Engineer: What is the target?

Analyst: It is holo-[acyl-carrier-protein] synthase, the enzyme that attaches a phosphopantetheine arm to acyl carrier protein. The site is largely helical, bordered by a strand and a loop, and mixes hydrophobic side chains with charged ones.

Engineer: The target sequence is MAQILGIGTDIVECLRIAQMIERHGELFITRVYTPHEIQYCQSRKAATQHFAGRWAAKEAVLKALGTGWRKGISWRDIEIRNAPGGRPSVALRGGARDVVEQLGITEMHISISHCRSHATAYALAEGPDKGSDDEEDDDELDEL

The starting design, a 63-residue minibinder, is SADEERLIALLKKLKYLIRKYEELKAEGKPDSDEAKDVRLEAEITKLQIEDGYGEEKVKQYLQ

In silico complex, binder last:
């Protein structure tokens, strides 16, 4: 049976994301979202809800990875993808990919939901079967 | 716990970013590209803290 290595969840007010976009504009958007995510969200009628959903998903993923693994991970290392008619999935690259490999995570599952006022997401990090030897000592890297 | 460790890391990051901005301001660079990036990152970090742990955590830490 696959081992659950972490679970993360997040809920965010869409208004909070709208305020960041209003205050910081493209600086915020391009800091947090990949070009593919921006194109997707801006193509939707409720663009802010979709941006908020991706924020929540990225936060949920970061929480599932734990607090000591955020060093070297950029927001854009966590990319939310949607297949036509399919459920959302996450592509991990750069520093996020390195952390995933170091932790022994074999799959990252996500789920996203939103309404007019809020967006929420869940992330579940899955590893190999419990009979596998795992490293127990993780260094926490809090450097800025 | 992992939640407490995450909160501590975010608070440390926020403190660092605030200090960095004050240094840039003291150097006469409050509107430089570097200062804008630091302010953005501080606001993102505040959102992460308030989003995950409530608005009072930022207030308490910055008092």
């Amino acid at each position: 049976m696959a081992q659950i290595l972490g679970i993360g969840t997040d809920i965010v007010e869409c208004l909070r994301i709208a305020q960041m976009i209003e205050r910081h504009g493209e600086l915020f958007i391009t800091r947090v979202y990949t070009p593919h995510e921006i194109q997707y969200c801006q193509s939707r009628k409720a663009a802010t809800q979709h941006f908020a959903g991706r924020w929540a998903a990225k936060e949920a993923v970061l929480k599932a990875l734990g607090t000591g693994w955020r060093k070297g991970i950029s927001w854009r290392d966590i990319e939310i993808r949607n297949a036509p008619g399919g459920r959302p999935s996450v592509a991990l690259r750069g520093g996020a990919r390195d952390v995933v490999e170091q932790l022994g995570i074999t799959e990252m599952h996500i789920s996203i939901s939103h309404c007019r006022s809020h967006a929420t997401a869940y992330a579940l990090a899955e590893g190999p079967d419990k009979g596998s030897d795992d490293e127990e000592d993780d260094d926490e890297l809090d450097e800025l | 716990s992992a939640d407490e460790e995450r909160l501590i890391a975010l608070l440390k990051k926020l403190k660092y970013l605030i200090r960095k901005y004050e240094e840039l301001k003291a150097e006469g660079k409050p509107d430089s590209d570097e200062a804008k990036d630091v302010r953005l990152e501080a606001e993102i970090t505040k959102l992460q803290i308030e989003d995950g742990y409530g608005e009072e955590k930022v207030k308490q830490y910055l008092q």

What kind of evidence is there?

Analyst: All the structures and binding effects here are computer predictions, not laboratory measurements. Each variant is compared with the parent sequence, meaning the best design so far.

Engineer: Take a binder with lysine in place of Leu7 and arginine in place of Ile44. Leu7 has no stable target contact, while Ile44 rests against the target's Phe28 and Trp75.

Analyst: Predicted affinity falls, and no reliable binding arrangement emerges. Pushing a charge into that aromatic patch is probably costly, though losing Leu7 might also disturb the binder's fold.

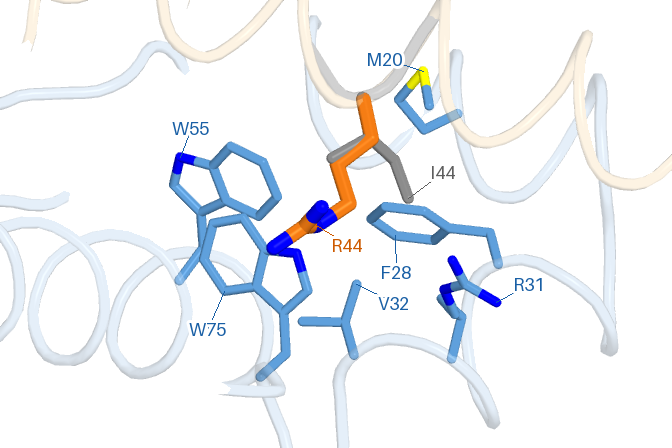
Arginine in place of Ile44, overlaid on the parent's pose near target Phe28 and Trp75, with the old side chain gray, the new one orange and target residues blue. Only one of the repeated predictions is pictured each time, with dashes for its possible hydrogen bonds; the discussion ignores those that don't recur across predictions.

Engineer: What about phenylalanine in place of Tyr16, tyrosine in place of Glu43 and arginine in place of Gln48? Tyr16 lacks lasting contacts. Glu43 touches target Met20 and forms a salt bridge with Arg23; Gln48 lies against target Trp55 and Trp75 and hydrogen-bonds to Glu59.

Analyst: The combination is predicted to be deleterious, and its placement is uncertain. Removing a salt bridge while crowding the tryptophans could explain that.

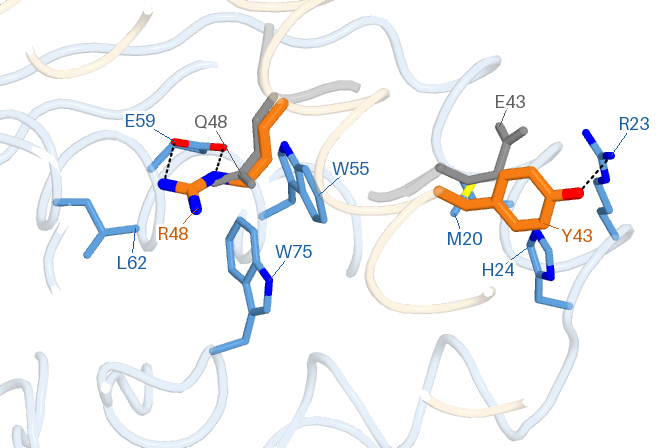
Tyrosine in place of Glu43 and arginine in place of Gln48, with target Arg23, Trp55 and Glu59.

Engineer: And alanine in place of Pro30, with asparagine in place of Asp51? Pro30 is a loop residue without steady contacts. Asp51 touches target Val12, hydrogen-bonds to Trp55 and sits near the like-charged Asp10.

Analyst: This pair is expected to reduce affinity. Without a dependable pose, contacts cannot tell us why or which substitution matters.

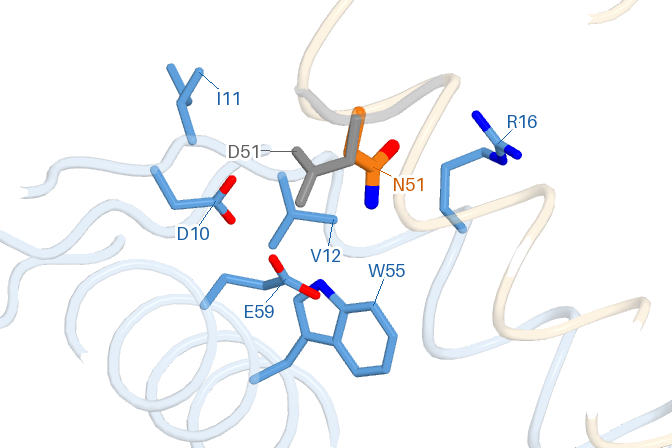
Asparagine in place of Asp51, overlaid on the parent's pose near target Asp10, Val12 and Trp55.

Engineer: Suppose we have arginine in place of Glu5 and lysine in place of Leu40. Glu5 holds no contact, while Leu40 nestles among the target's His24, Leu27, Phe28 and Arg31.

Analyst: Predicted affinity falls, with no trustworthy pose, so the starting design remains the parent sequence. Lysine plausibly suits that partly hydrophobic, positively charged patch poorly.

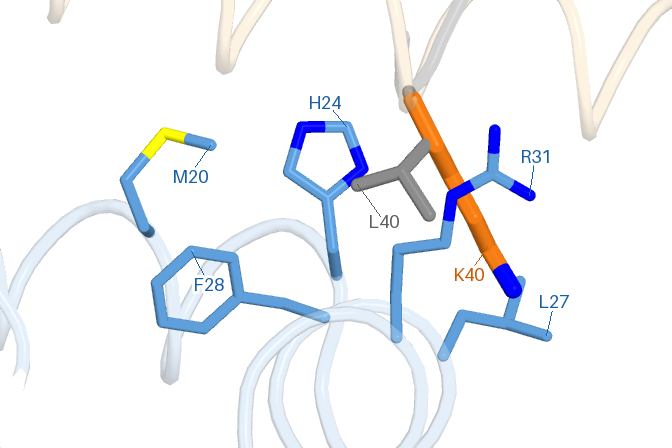
Lysine in place of Leu40, overlaid on the parent's pose near target His24, Leu27, Phe28 and Arg31.

Engineer: How about alanine in place of Glu34, which has no regular partner, and aspartate in place of Glu43, the partner of target Met20 and Arg23?

Analyst: Predicted affinity rises, and this becomes the parent sequence. Asp43 keeps both contacts and adds packing and a hydrogen bond with target His24. The pose shifts, and binder Asp51 gains a salt bridge to target Arg16. The shorter acid may fit better, although Ala34 could contribute.

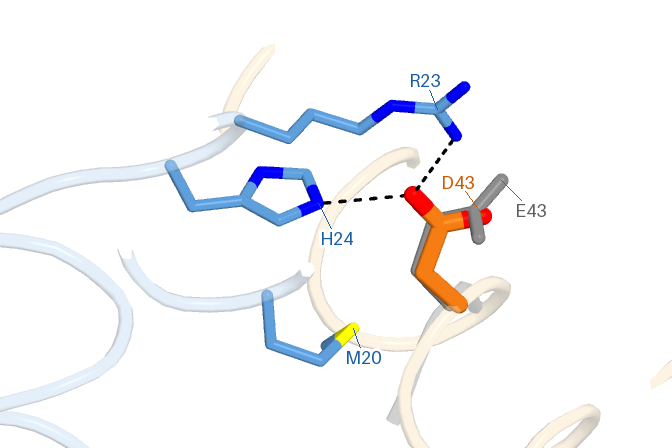
Aspartate in place of Glu43, with target Met20, Arg23 and His24.

Engineer: Now consider serine in place of Asp37 and asparagine in place of Asp51. Asp37 has no steady contact; Asp51 meets target Val12 and Arg16.

Analyst: Together they are expected to enhance affinity greatly, and both carry forward. Ser37 only grazes target Leu27 and Arg31. Asn51 gives up the salt bridge, stays against target Val12, and hydrogen-bonds to Asp10 and the Ile11 backbone. An amide can donate hydrogen bonds where a carboxylate cannot, which may help. Since the earlier Asn51 variant lost ground, the accompanying residues seem to matter.

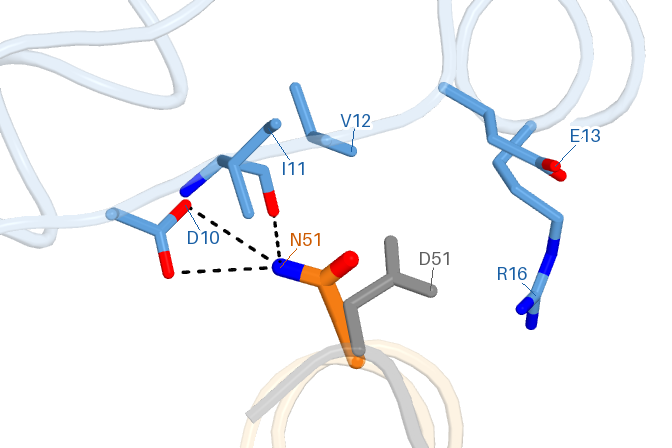
Asparagine in place of Asp51, with target Asp10, Ile11 and Val12.

Engineer: What of threonine in place of Leu40, phenylalanine in place of Asp43 and methionine in place of Gln48? The old residues contact the target's Phe28 patch, its Arg23 and His24, and its tryptophans and Glu59, respectively.

Analyst: The three are predicted to be deleterious. Thr40 hydrogen-bonds to target His24 but leaves Arg31. Phe43 and Met48 still pack, yet their salt bridge and hydrogen bonds are gone, and packing alone probably cannot compensate.

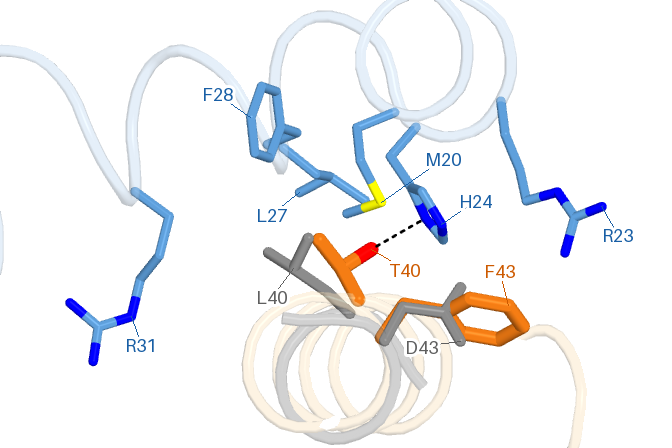
Threonine in place of Leu40 and phenylalanine in place of Asp43, with target Arg23, His24 and Phe28.

Engineer: Then leucine in place of Glu41 and phenylalanine in place of Leu47? Glu41 forms a salt bridge with target Arg31, and Leu47 lies against target Arg16 and Trp55.

Analyst: That is predicted to be roughly neutral, so the parent sequence stays. Leu41 merely rests on target Arg31, while Phe47 additionally reaches Val12 and Ile17. Broader packing may offset the lost bridge.

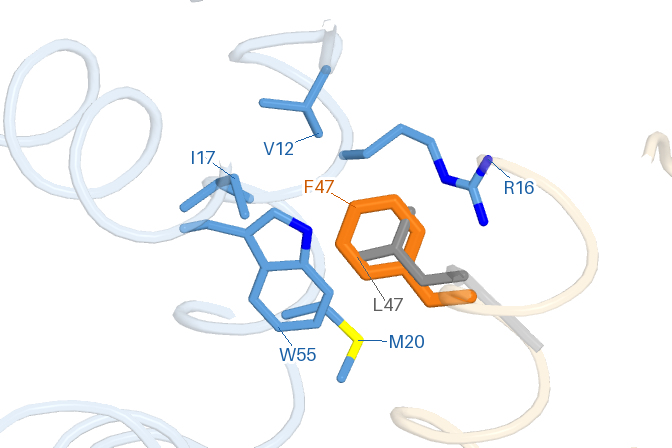
Phenylalanine in place of Leu47, with target Val12, Arg16, Ile17 and Trp55.

Engineer: Take aspartate in place of Ser37, isoleucine in place of Leu47 and isoleucine in place of Glu50. Ser37 brushes the target, Leu47 touches its Arg16 and Trp55, and Glu50 pairs with its Arg16.

Analyst: Predicted affinity falls sharply. Asp37 gains a salt bridge to target Arg31, but Ile50 cannot keep the one to Arg16, and Ile47 trades Arg16 for Met20. Binder Asn51 also loses its bond to target Asp10, suggesting this end of the helix is less well seated.

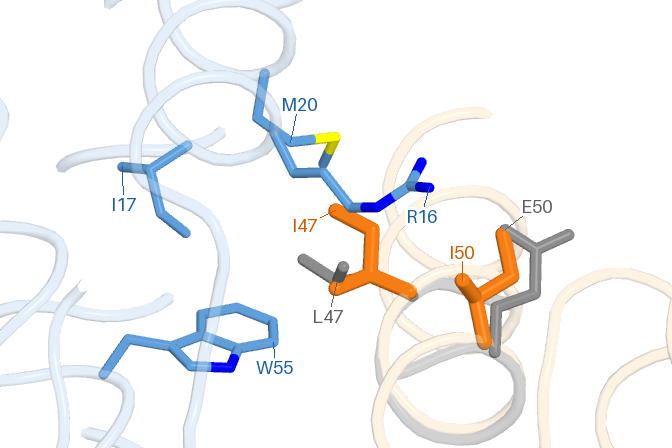
Isoleucine in place of both Leu47 and Glu50, with target Arg16, Met20 and Trp55.

Engineer: What happens with leucine in place of Lys36 and tryptophan in place of Asn51? Lys36 skims target Leu27, and Asn51 hydrogen-bonds to target Asp10 and Ile11.

Analyst: A large drop in affinity is predicted. Leu36 has no stable contact. Trp51 spreads across target Ile11, Val12, Glu13, Arg16 and His118 but makes neither hydrogen bond, so specific polar pairing seems worth more here than bulk.

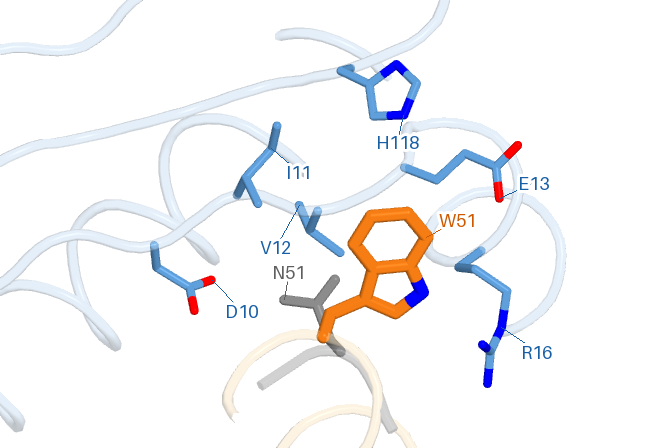
Tryptophan in place of Asn51, with target Asp10, Ile11, Val12 and His118.

Engineer: And glycine in place of Arg6, with arginine in place of Leu40? Arg6 forms a salt bridge with target Glu59 and lies against Lys63; Leu40 occupies the target's Phe28 patch.

Analyst: These are expected to reduce affinity. Gly6 loses those contacts, and binder Gln48 loses its bond to target Glu59. Arg40 keeps the packing and hydrogen-bonds to the target's Leu27 backbone, but puts a positive charge beside Arg31. Either substitution could be responsible.

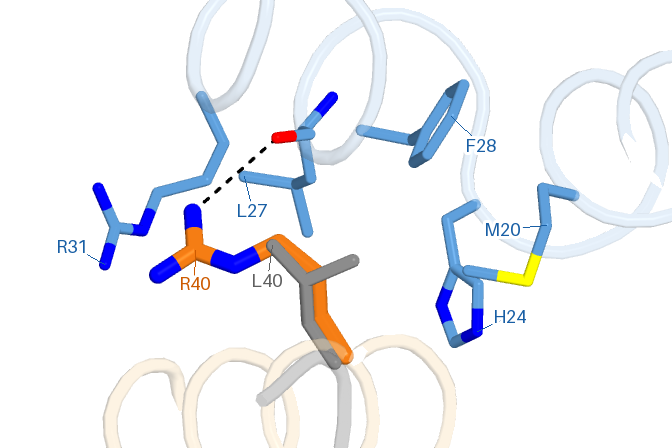
Arginine in place of Leu40, with target Leu27, Phe28 and Arg31.

Engineer: Consider aspartate in place of Glu5, methionine in place of Arg6 and glutamine in place of Leu40. Glu5 has no partner, while the other two hold target Glu59 and the Phe28 patch.

Analyst: This variant is predicted to be strongly deleterious. Asp5 scarcely reaches target Arg70, and Met6 touches Gly68 with no salt bridge. Gln40 keeps leucine's neighbours, but a polar amide probably suits them less well.

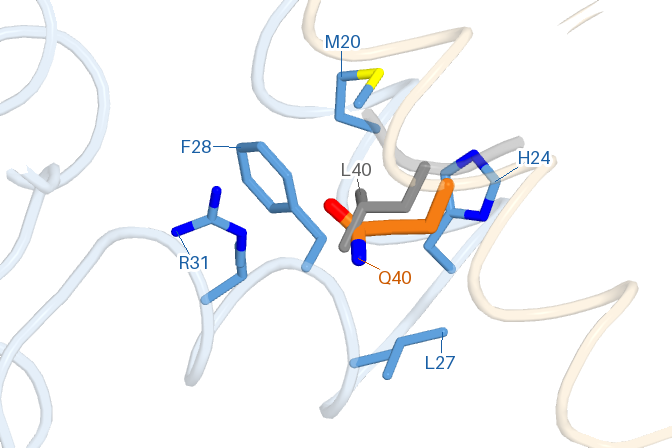
Glutamine in place of Leu40, with target His24, Leu27, Phe28 and Arg31.

Engineer: How about valine in place of Ala2, lysine in place of Glu41 and isoleucine in place of Leu47? Ala2 lacks steady contacts, Glu41 pairs with target Arg31, and Leu47 meets target Arg16 and Trp55.

Analyst: Predicted affinity falls. Val2 reaches target Gly66 and Ile47 adds Met20, but Lys41 likely turns attraction to Arg31 into repulsion. As in the other Ile47 variant, binder Asn51 loses its bond to target Asp10.

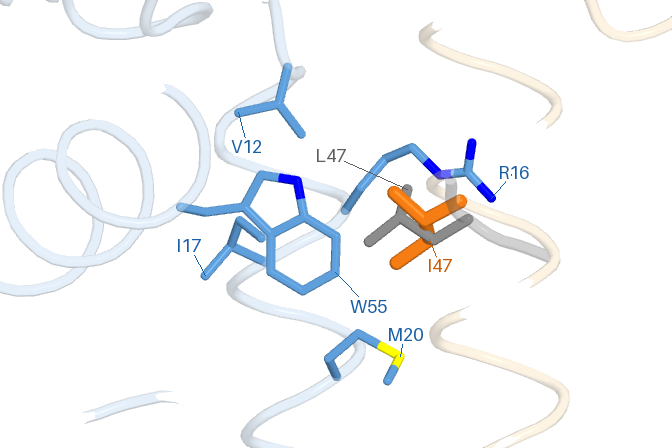
Isoleucine in place of Leu47, with target Arg16, Met20 and Trp55.

Engineer: Suppose we have histidine in place of Asp3, methionine in place of Ala9 and leucine in place of Tyr61. Only Ala9 contacts the target, faintly, at Arg70.

Analyst: The set is predicted to be beneficial and becomes the parent sequence. Met9 settles against target Trp69, a natural partner for a flexible hydrophobic chain. That may explain the gain, though His3 and Leu61, still without stable contacts, could act indirectly.

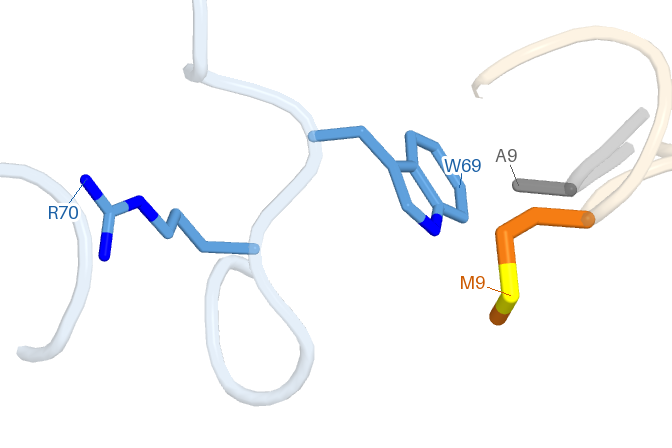
Methionine in place of Ala9, with target Trp69 and Arg70.

Engineer: What about histidine in place of Arg6 and methionine in place of Leu40? Arg6 now touches target Trp69 as well as pairing with Glu59, and Leu40 remains in its patch.

Analyst: The pair is expected to reduce affinity. Met40 keeps the same neighbours, and His6 touches target Gly68 and Trp69, hydrogen-bonding to the latter's backbone. But target Glu59 loses both its salt bridge and its bond to binder Gln48, a plausible cause.

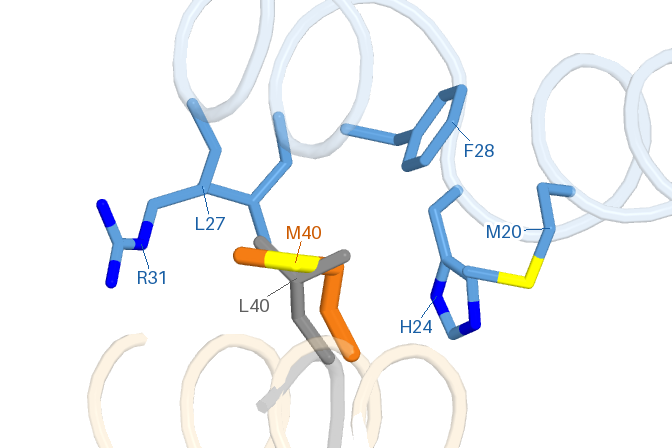
Methionine in place of Leu40, with target His24, Leu27, Phe28 and Arg31.

Engineer: And alanine in place of Met9, with glutamate in place of Asp43? Met9 rests on target Trp69; Asp43 engages target Met20, Arg23 and His24.

Analyst: With both reversions, predicted affinity falls. Ala9 loses target Trp69, Glu43 loses His24, and binder Asn51 loses its bond to target Asp10. This supports the value of those contacts without separating their effects.

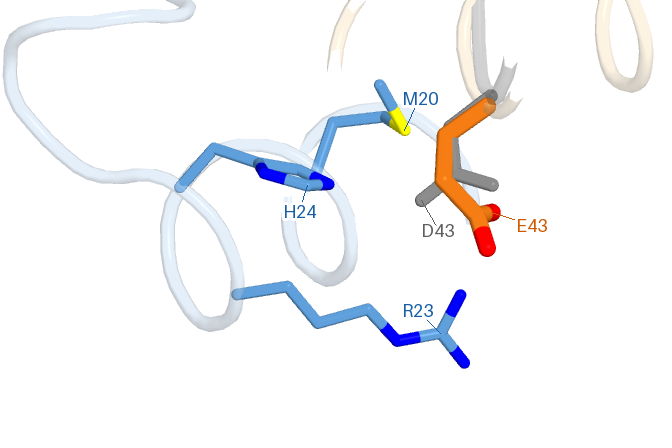
Glutamate in place of Asp43, with target Met20, Arg23 and His24.

Engineer: Take asparagine in place of Asp43 and glycine in place of Asn51. The old residues bond to target Arg23 and His24, and to target Asp10 and Ile11, respectively.

Analyst: That is predicted to be deleterious. Asn43 keeps the hydrogen bond to target His24 but loses the salt bridge, while Gly51 hardly reaches the strand. Both losses probably matter, and glycine may also loosen the helix.

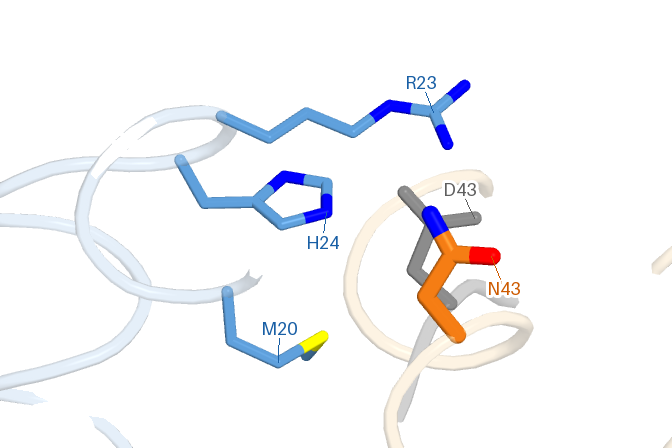
Asparagine in place of Asp43, with target Met20, Arg23 and His24.

Engineer: Which design is best overall?

Analyst: The one carrying His3, Met9, Ala34, Ser37, Asp43, Asn51 and Leu61. Its predicted affinity is far above the starting design's, and its interface is modelled with confidence. Its sequence is SAHEERLIMLLKKLKYLIRKYEELKAEGKPDSDAAKSVRLEADITKLQIENGYGEEKVKQLLQ

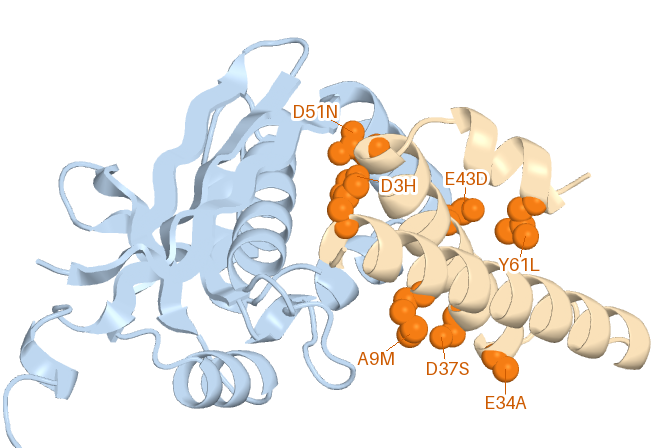
The final complex, with the target pale blue, the binder pale orange and side chains that differ from the start as orange spheres.

Engineer: So what does this target want from a binder?

Analyst: The predictions favor a hydrophobic stripe on the binder's second helix: Leu40 against target Leu27 and Phe28, Ile44 against Phe28 and Trp75, and Leu47, or perhaps phenylalanine, against Trp55. Around it, the binder's acidic Glu41, Asp43 and Glu50 meet target Arg31, Arg23 and Arg16, with the short Asp43 also engaging His24. Binder amides supply hydrogen bonds, Gln48 to target Glu59 and Asn51 to Asp10 and the Ile11 backbone. From the first helix, Arg6 pairs with target Glu59 and Met9 covers Trp69.

The predictions argue against positive charge at binder positions 40, 41 and 44, polar residues at 40, isoleucine at 47, replacing Arg6, and giving up the hydrogen bonds at 51. Because every variant combines substitutions, each single-position preference remains an inference.